# Shaping a minibinder against the IFI16 HIN-200 domain

We began with an 80-residue helical minibinder, set against strands and loops of the HIN-200 domain of gamma-interferon-inducible protein 16 (IFI16) from Pongo abelii. Every structure and binding outcome here was predicted by computer, and none came from an assay.

The target: EVSIEDSAQSDLKEVMVLNATESFVYEPKEQKKMFHATVATEKEVFRVKVFNIDLKEKFTPKKIIAISNYVCRNGFLEVYPFTLVADVNADPKMEIPKGLIRSANITPKINQLCSQTKGSFVNGVFEVHKKNVRGEFTYYEIQDNTGKMEVVVHGRLTTINCEEGDKLKLTCFELAPKSGNTGELRSVIHSHIKVIKTRK

The starting binder: MTEEEMEAEAREARSQVGKNVKPRQMARLGQLFVKEAEEKADDPSTSEERARRLRRFARAFKGIIAKNEVLARQEEAAQQ

In silico complex, binder last:
Amino acid sequence: EVSIEDSAQSDLKEVMVLNATESFVYEPKEQKKMFHATVATEKEVFRVKVFNIDLKEKFTPKKIIAISNYVCRNGFLEVYPFTLVADVNADPKMEIPKGLIRSANITPKINQLCSQTKGSFVNGVFEVHKKNVRGEFTYYEIQDNTGKMEVVVHGRLTTINCEEGDKLKLTCFELAPKSGNTGELRSVIHSHIKVIKTRK
Amino acid sequence: MTEEEMEAEAREARSQVGKNVKPRQMARLGQLFVKEAEEKADDPSTSEERARRLRRFARAFKGIIAKNEVLARQEEAAQQ
Repeated sequence: EVSIEDSAQSDLKEVMVLNATESFVYEPKEQKKMFHATVATEKEVFRVKVFNIDLKEKFTPKKIIAISNYVCRNGFLEVYPFTLVADVNADPKMEIPKGLIRSANITPKINQLCSQTKGSFVNGVFEVHKKNVRGEFTYYEIQDNTGKMEVVVHGRLTTINCEEGDKLKLTCFELAPKSGNTGELRSVIHSHIKVIKTRK
Repeated sequence: MTEEEMEAEAREARSQVGKNVKPRQMARLGQLFVKEAEEKADDPSTSEERARRLRRFARAFKGIIAKNEVLARQEEAAQQ
């Protein structure tokens, strides 16, 4: 989106924070930083991209926050330096259905990803079966009891320390078409990975 | 400060996607949103519970405004 003035939402959205990633550099040349969060109203879960890391304390699980002048783009709420975010003391009257909270934290099964709309974004924790480095890309084959899928990583994320047997906690990976009625997960500029080492 | 000036500063702040917003601009954005929240809280169609929550959030935004006005004065003093 070239201009955010036309897409900015002035309406106040009141949400409970469910989780957030650590802050990370998504553009190393200019040292641009962000983090991801998941928030909920009583009816709906939203994935949030936060481009103001000073707000990290406000995006703490179970906090209730108000957000105004955010941008809605591509299924995400985007929080920028001009977005107003205020927190308040806990309010026991904001009850989020437990089913909604669980759905926000579930890793989809790989066979479900195969039928999911291409161009959508995927979060989840996946076990790495194979790793191949080829040129500027690293390919991970992830596996669960329903199937296998390839994760394609490029750019800044090729330097993560992940080996076969480890798990990848993926945030904001694009589900892209692949031949044979399958799909693959591709890293994009705002993707985040946390490596979960299984070697102890 | 006129409403027209406040709206112009808010528009400029929004145009700075990917940049730091100056404290004075943030204070002006906050003033606009406090006004909107209080108007919605006073709207007869708004439930009492929602109105109380909106007024609490407006109060929190007023704190953000005050903090940024202090920062703006400090920046202006340092640049003289």

The binder sat on two neighboring patches. At one, its R14, V17, V21, M26 and L29 gathered around F82, an aromatic residue in a target loop. At the other, its F33, F57 and F61 lay over target strands carrying A66, S68 and L84, while its R50 and R53 formed salt bridges with target E14. Each mutant was built on the running best and compared with it, and all edits were to the binder.

## 1. V17P and F57W

Our first mutant, V17P with F57W, ranked higher than the start and became the running best. In binder helix 3, tryptophan gave up target A66 but reached target L12 and hydrogen-bonded to target E14, which a phenylalanine side chain cannot do. The loop proline kept target I4 and Y80 while letting go of F82. Either edit could have supplied the gain.

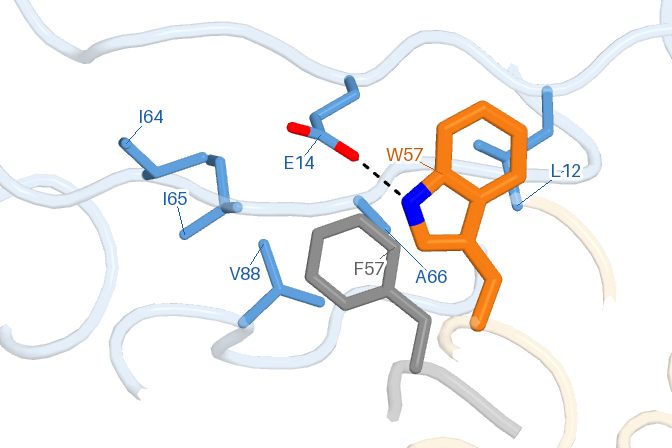
F57W beside target L12, E14, A66 and V88, with the old side chain gray, the new one orange and target residues blue. Throughout, dashed lines are the polar contacts of just the one model drawn; the text goes by what most predictions agree on, which may be fewer bonds.

## 2. R14Q, K19E and W57Y

With R14Q, K19E and W57Y, computed binding went down, and the running best stood. The binder shifted: its Q14 left target F82 for target E30 and K32, and its E19 formed a salt bridge with that lysine. Tyrosine preserved the tryptophan's contacts and added target A66. The new polar bonds apparently did not repay the rearrangement, though the tyrosine may have cost something too.

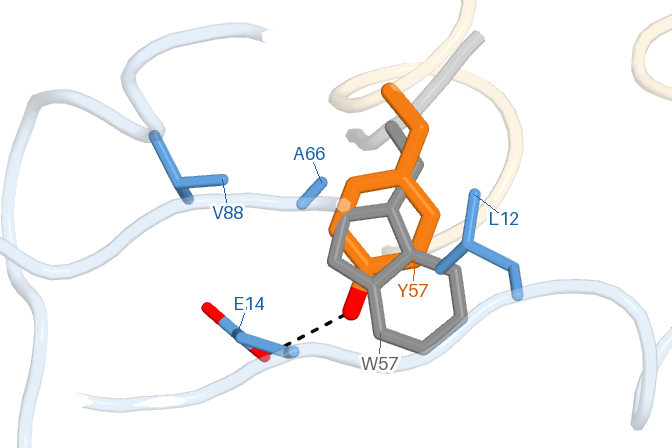
W57Y with target L12, E14, A66 and V88.

## 3. W57Q and F61M

The pair W57Q and F61M was predicted to be severely damaging and was dropped. The two binder rings had covered a largely nonpolar surface, including target L12, A66, L84 and V88. Without them the binder could not be placed reliably, plausibly because too much hydrophobic packing vanished at once.

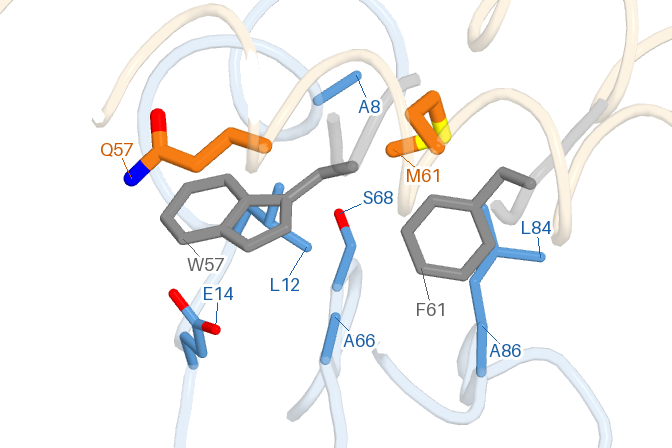
F61M and W57Q near target L12, E14, A66, L84 and A86.

## 4. E36S and R50K

E36S and R50K were predicted to be tolerated, leaving the rank about level, and were not kept. Neither position held a steady target contact in the running best or the mutant. Binder R14 and L29 lost touch with target F82, with no evident penalty.

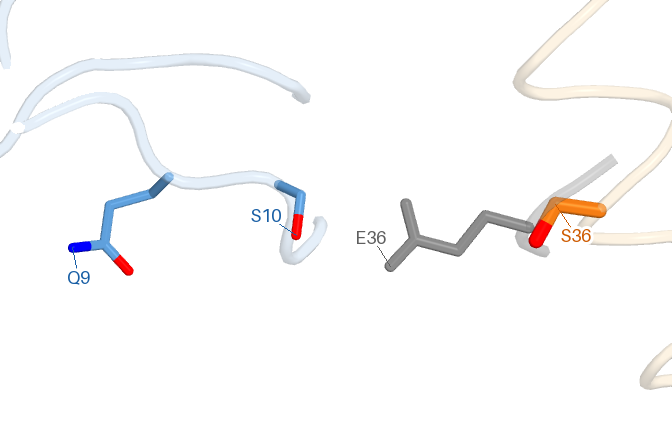
E36S with target Q9 and S10.

## 5. R14Q, E36N and W57M

Next came R14Q, E36N and W57M, and computed binding went up, so all three were carried forward. Methionine lost the hydrogen bond to target E14 but settled against target L12, E14 and A66. Binder Q14 traded target F82 for Y80 and a hydrogen bond to target R73, while binder N36 had no steady partner. The pose moved, bringing binder M26 onto target F82 and L84. A flexible methionine may have eased that seating, but no single edit could claim the credit.

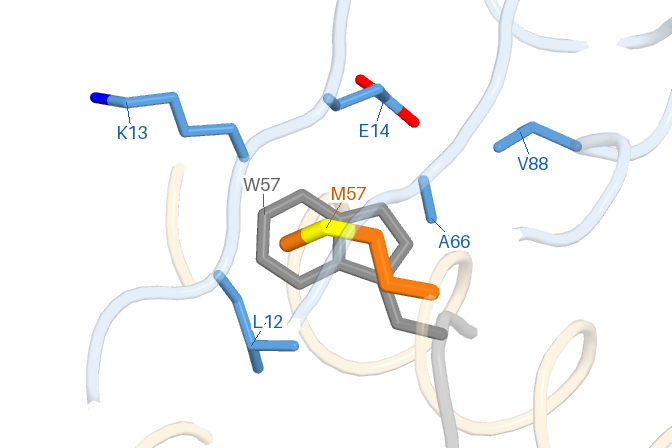
W57M among target L12, K13, E14, A66 and V88.

## 6. Q14L, V21F and A37I

The mutant carrying Q14L, V21F and A37I ranked far lower and was set aside. It yielded no trustworthy pose, leaving us only the old contacts to reason from. Leucine could not reproduce glutamine's hydrogen bond to target R73. Extra bulk may also have crowded target P81 and F82, where binder V21 had rested, or target L12, which binder A37 had grazed.

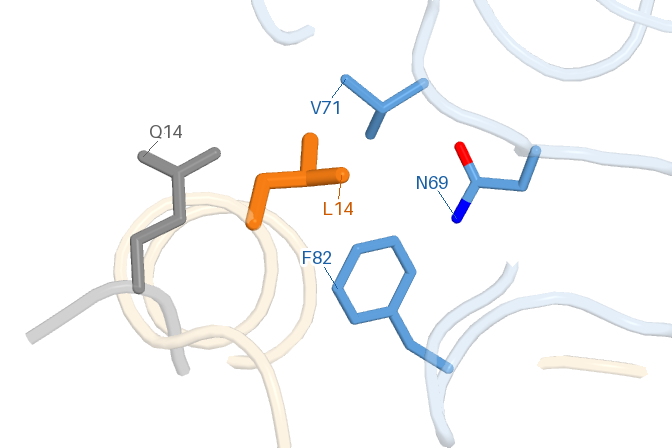
Q14L near target N69, V71 and F82, with the old binder laid onto the new pose.

## 7. E3L

E3L alone left computed binding essentially unchanged, and the running best remained. Neither side chain, near the beginning of binder helix 1, engaged the target consistently, which probably explained the indifference. A new salt bridge between binder K40 and target D11 brought no net benefit.

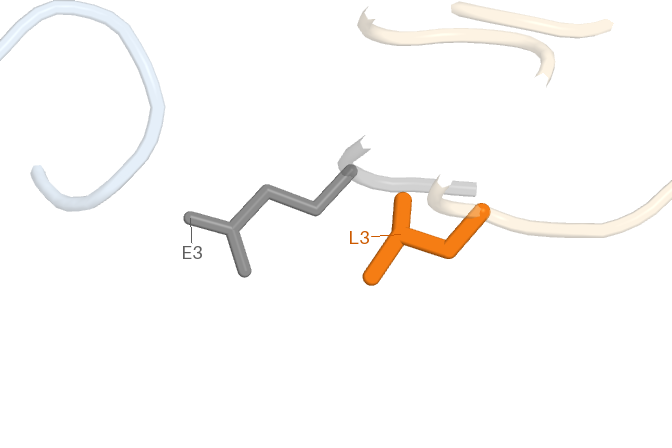
E3L with the old binder laid onto the new pose and no target residue near enough to draw.

## 8. A10I, R56L and F61V

Together, A10I, R56L and F61V were predicted to be damaging, and none was retained. Binder F61 had spanned target L12, A66, I67, S68, L84 and A86; in the shifted pose, valine reached only L84. Leucine forfeited the arginine's salt bridge to target E14, and isoleucine lost the alanine's contact with target F82. Any of these losses could have contributed.

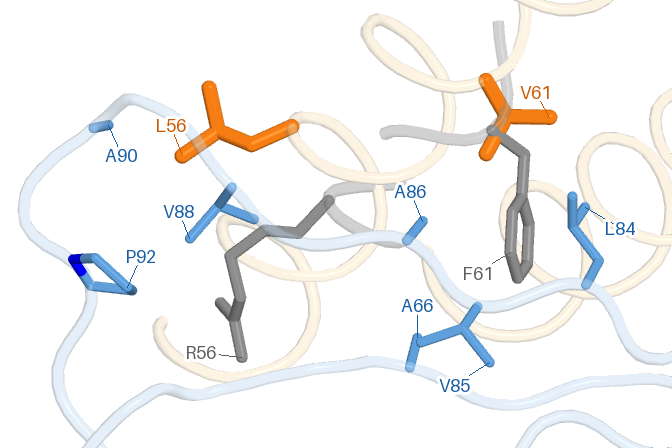
F61V and R56L with target A66, L84, A86, V88, A90 and P92.

## 9. Q14F and M26K

After Q14F and M26K, computed binding fell steeply, and both were discarded. No dependable pose emerged. Binder M26 had lain against target F82 and L84, a greasy setting that would likely suit a charged lysine poorly. Phenylalanine also lacked the amide with which binder Q14 could bond to target R73.

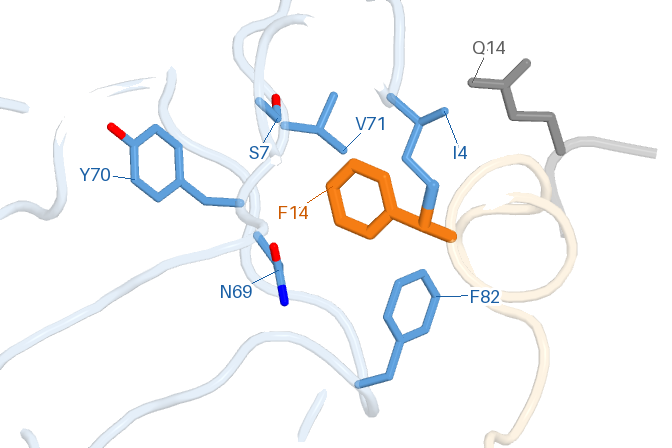
Q14F near target I4, N69, V71 and F82, with the old binder laid onto the new pose.

## 10. M6Y, A10S and F33S

The combination of M6Y, A10S and F33S ranked far higher and became the running best. In binder helix 2, F33 had leaned on target S68, N69 and L84; serine instead hydrogen-bonded to target S68. Neither new helix 1 residue made steady contact. As the pose shifted, binder L29 regained target F82 and binder K40 paired with target D11. A small hydroxyl perhaps suited this polar edge better than a ring, although the three edits were not separated here.

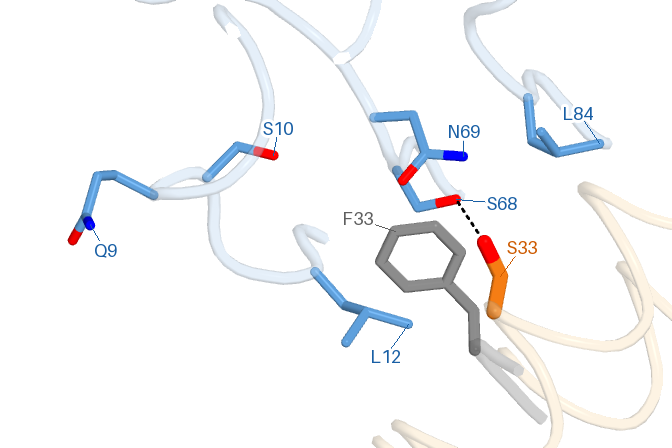
F33S with target L12, S68, N69 and L84.

## 11. V21R, L29G and M57Q

V21R, L29G and M57Q sent computed binding sharply down and went no further. The binder's placement became uncertain. Its V21 and L29 had both touched target F82, and its M57 had covered target L12 and A66. Substituting a charge, a glycine and an amide probably weakened both hydrophobic patches, and glycine may also have loosened the helix.

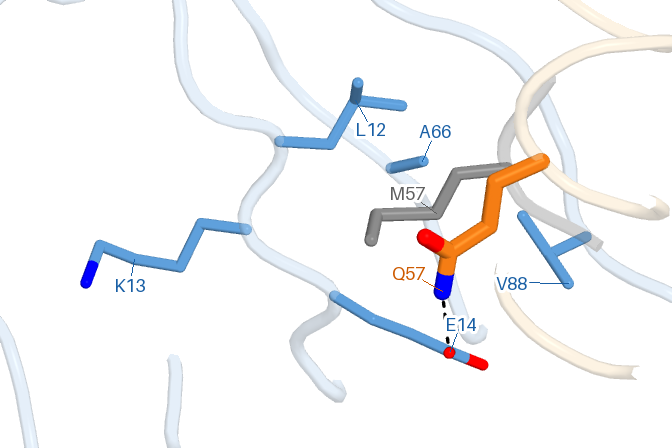
M57Q with target L12, K13, E14, A66 and V88.

## 12. A13I and Q14R

A13I with Q14R was predicted to be advantageous, giving a new running best. The pose adjusted, and isoleucine reached target F82 where alanine had made no steady contact. The restored arginine lay against the same ring, as glutamine had. Fuller nonpolar cover of that ring was a reasonable explanation, though neither edit was tested alone.

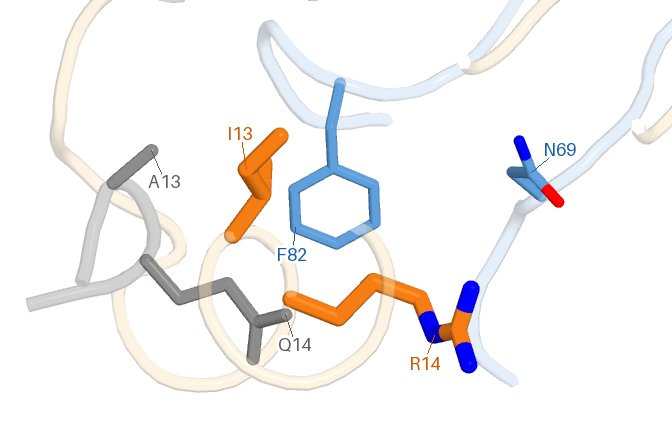
Q14R and A13I beside target N69 and F82, with the old binder laid onto the new pose.

## 13. S33L

The single edit S33L ranked lower, so serine stayed. Leucine touched target L12, S68 and L84 but gave up the hydrogen bond to S68. Meanwhile binder P17, V21 and L29 lost contacts along the target's Y80 to F82 loop. More local packing seemed poor compensation for the lost bond and the looser fit next door.

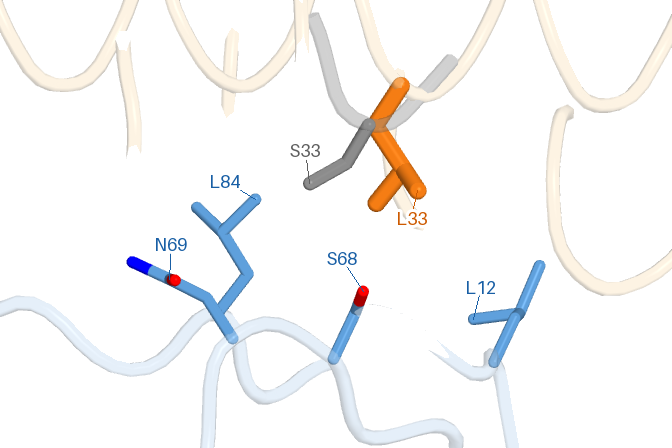
S33L with target L12, S68, N69 and L84.

## 14. M57Y

Computed binding went down with M57Y, and the running best held. Tyrosine hydrogen-bonded to target E14 and stretched toward target A86, D87 and V88, abandoning target L12 and K13. The binder shifted, its L29 leaving target F82 and its R53 losing a salt bridge to target E42. Accommodating the rigid ring may have disturbed the wider interface.

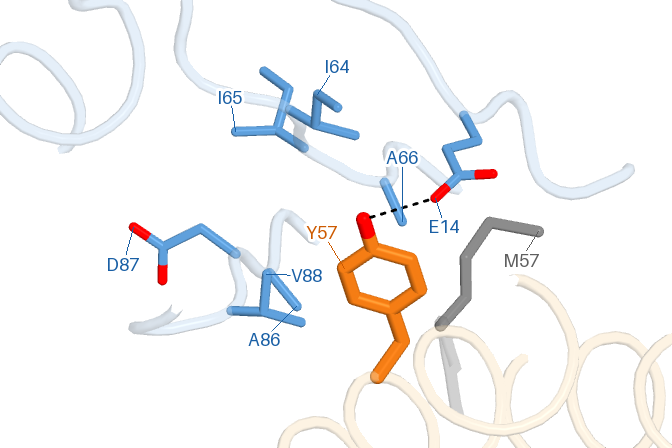
M57Y among target E14, I65, A66, A86, D87 and V88.

## 15. M57V

M57V was predicted to be damaging, and methionine stayed. Valine kept target L12 and A66 but fell short of target K13 and E14, and binder R56 lost its salt bridge to that glutamate. Read alongside the tyrosine, this suggested that the site rewarded reach and flexibility as well as hydrophobicity.

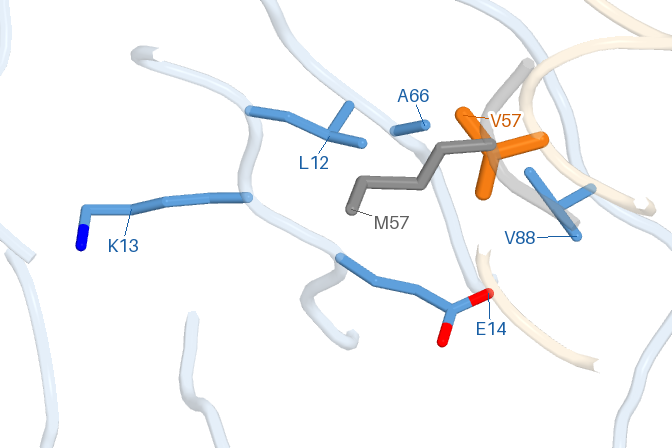
M57V with target L12, K13, E14, A66 and V88.

## 16. L29W and S33Q

With L29W and S33Q, the mutant ranked far lower and was not kept. Tryptophan still touched target F82, and glutamine still hydrogen-bonded to target S68, so the direct contacts did not explain the drop. The larger side chains perhaps displaced their neighbors, since binder V21 lost target P81 and binder M26 lost target F82.

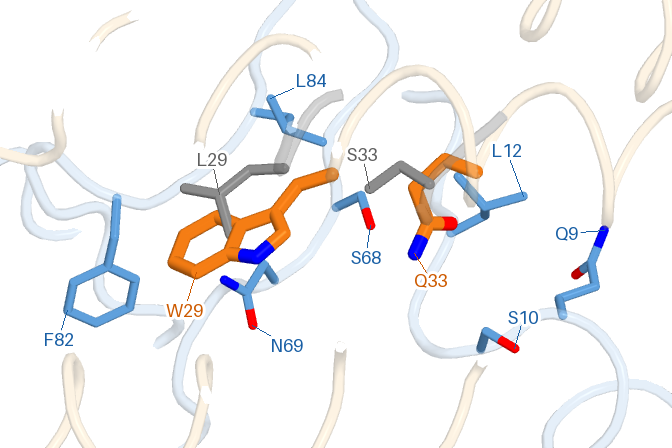
S33Q and L29W near target S68, N69, F82 and L84.

## 17. N36E

N36E nudged computed binding slightly up and was carried forward. Asparagine had only brushed target D11 and L12. The longer glutamate rested against that leucine, but brought its negative charge near the aspartate's. Better packing, partly offset by repulsion, may have accounted for the small gain.

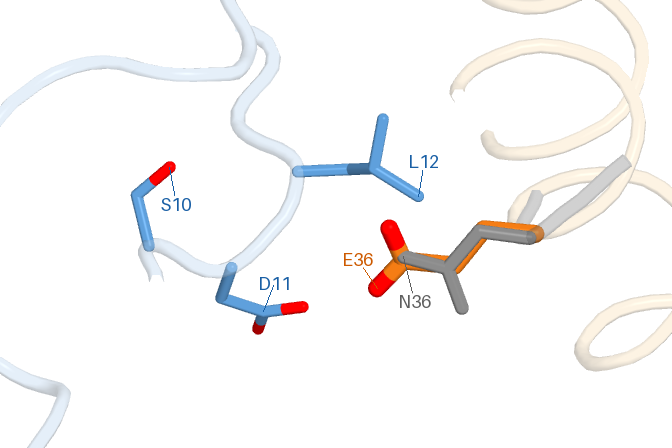
N36E with target S10, D11 and L12.

## The overall best and its lessons

Mutant 17 was the overall best and ranked far higher than the start. It carried M6Y, A10S, A13I, V17P, F33S and F57M, with binder R14 and E36 back as they began, and its interface was predicted with confidence.

Its sequence: MTEEEYEAESREIRSQPGKNVKPRQMARLGQLSVKEAEEKADDPSTSEERARRLRRMARAFKGIIAKNEVLARQEEAAQQ

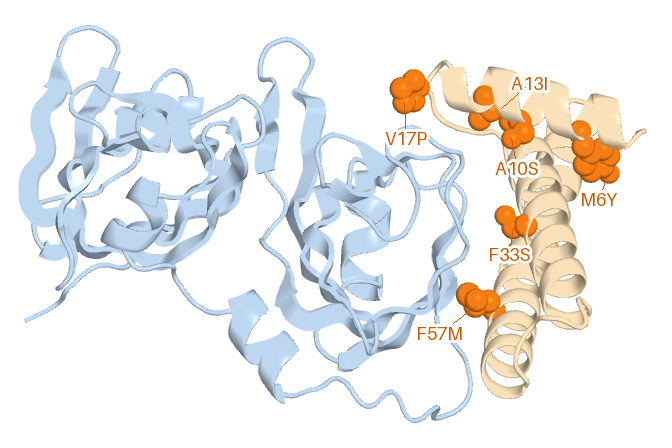
The whole final complex, with the target pale blue, the binder pale orange and side chains that differ from the start as orange spheres.

So what did this target want? First, the predictions favored nonpolar cover around target F82, supplied by binder I13, V21, M26 and L29, with binder R14 alongside and binder P17 against target Y80. Second, they favored hydrophobic cover of the target strands: a broad phenylalanine at binder position 61, supported by binder I64, and a long, flexible methionine at 57, which outranked both tyrosine and valine.

Between the patches, they favored a small hydrogen-bonding serine at binder position 33, facing target S68. Around the rim, the best model matched positive charges to target acids: binder K40 to target D11, and binder R53 and R56 to target E14.

The predictions disfavored mutants that put charge, large rings or glycine at binder positions 21, 26 and 29, placed glutamine at 57, or removed the ring at 61. Those edits always came in combinations, so the advice was to avoid crowding or stripping either hydrophobic patch as a whole.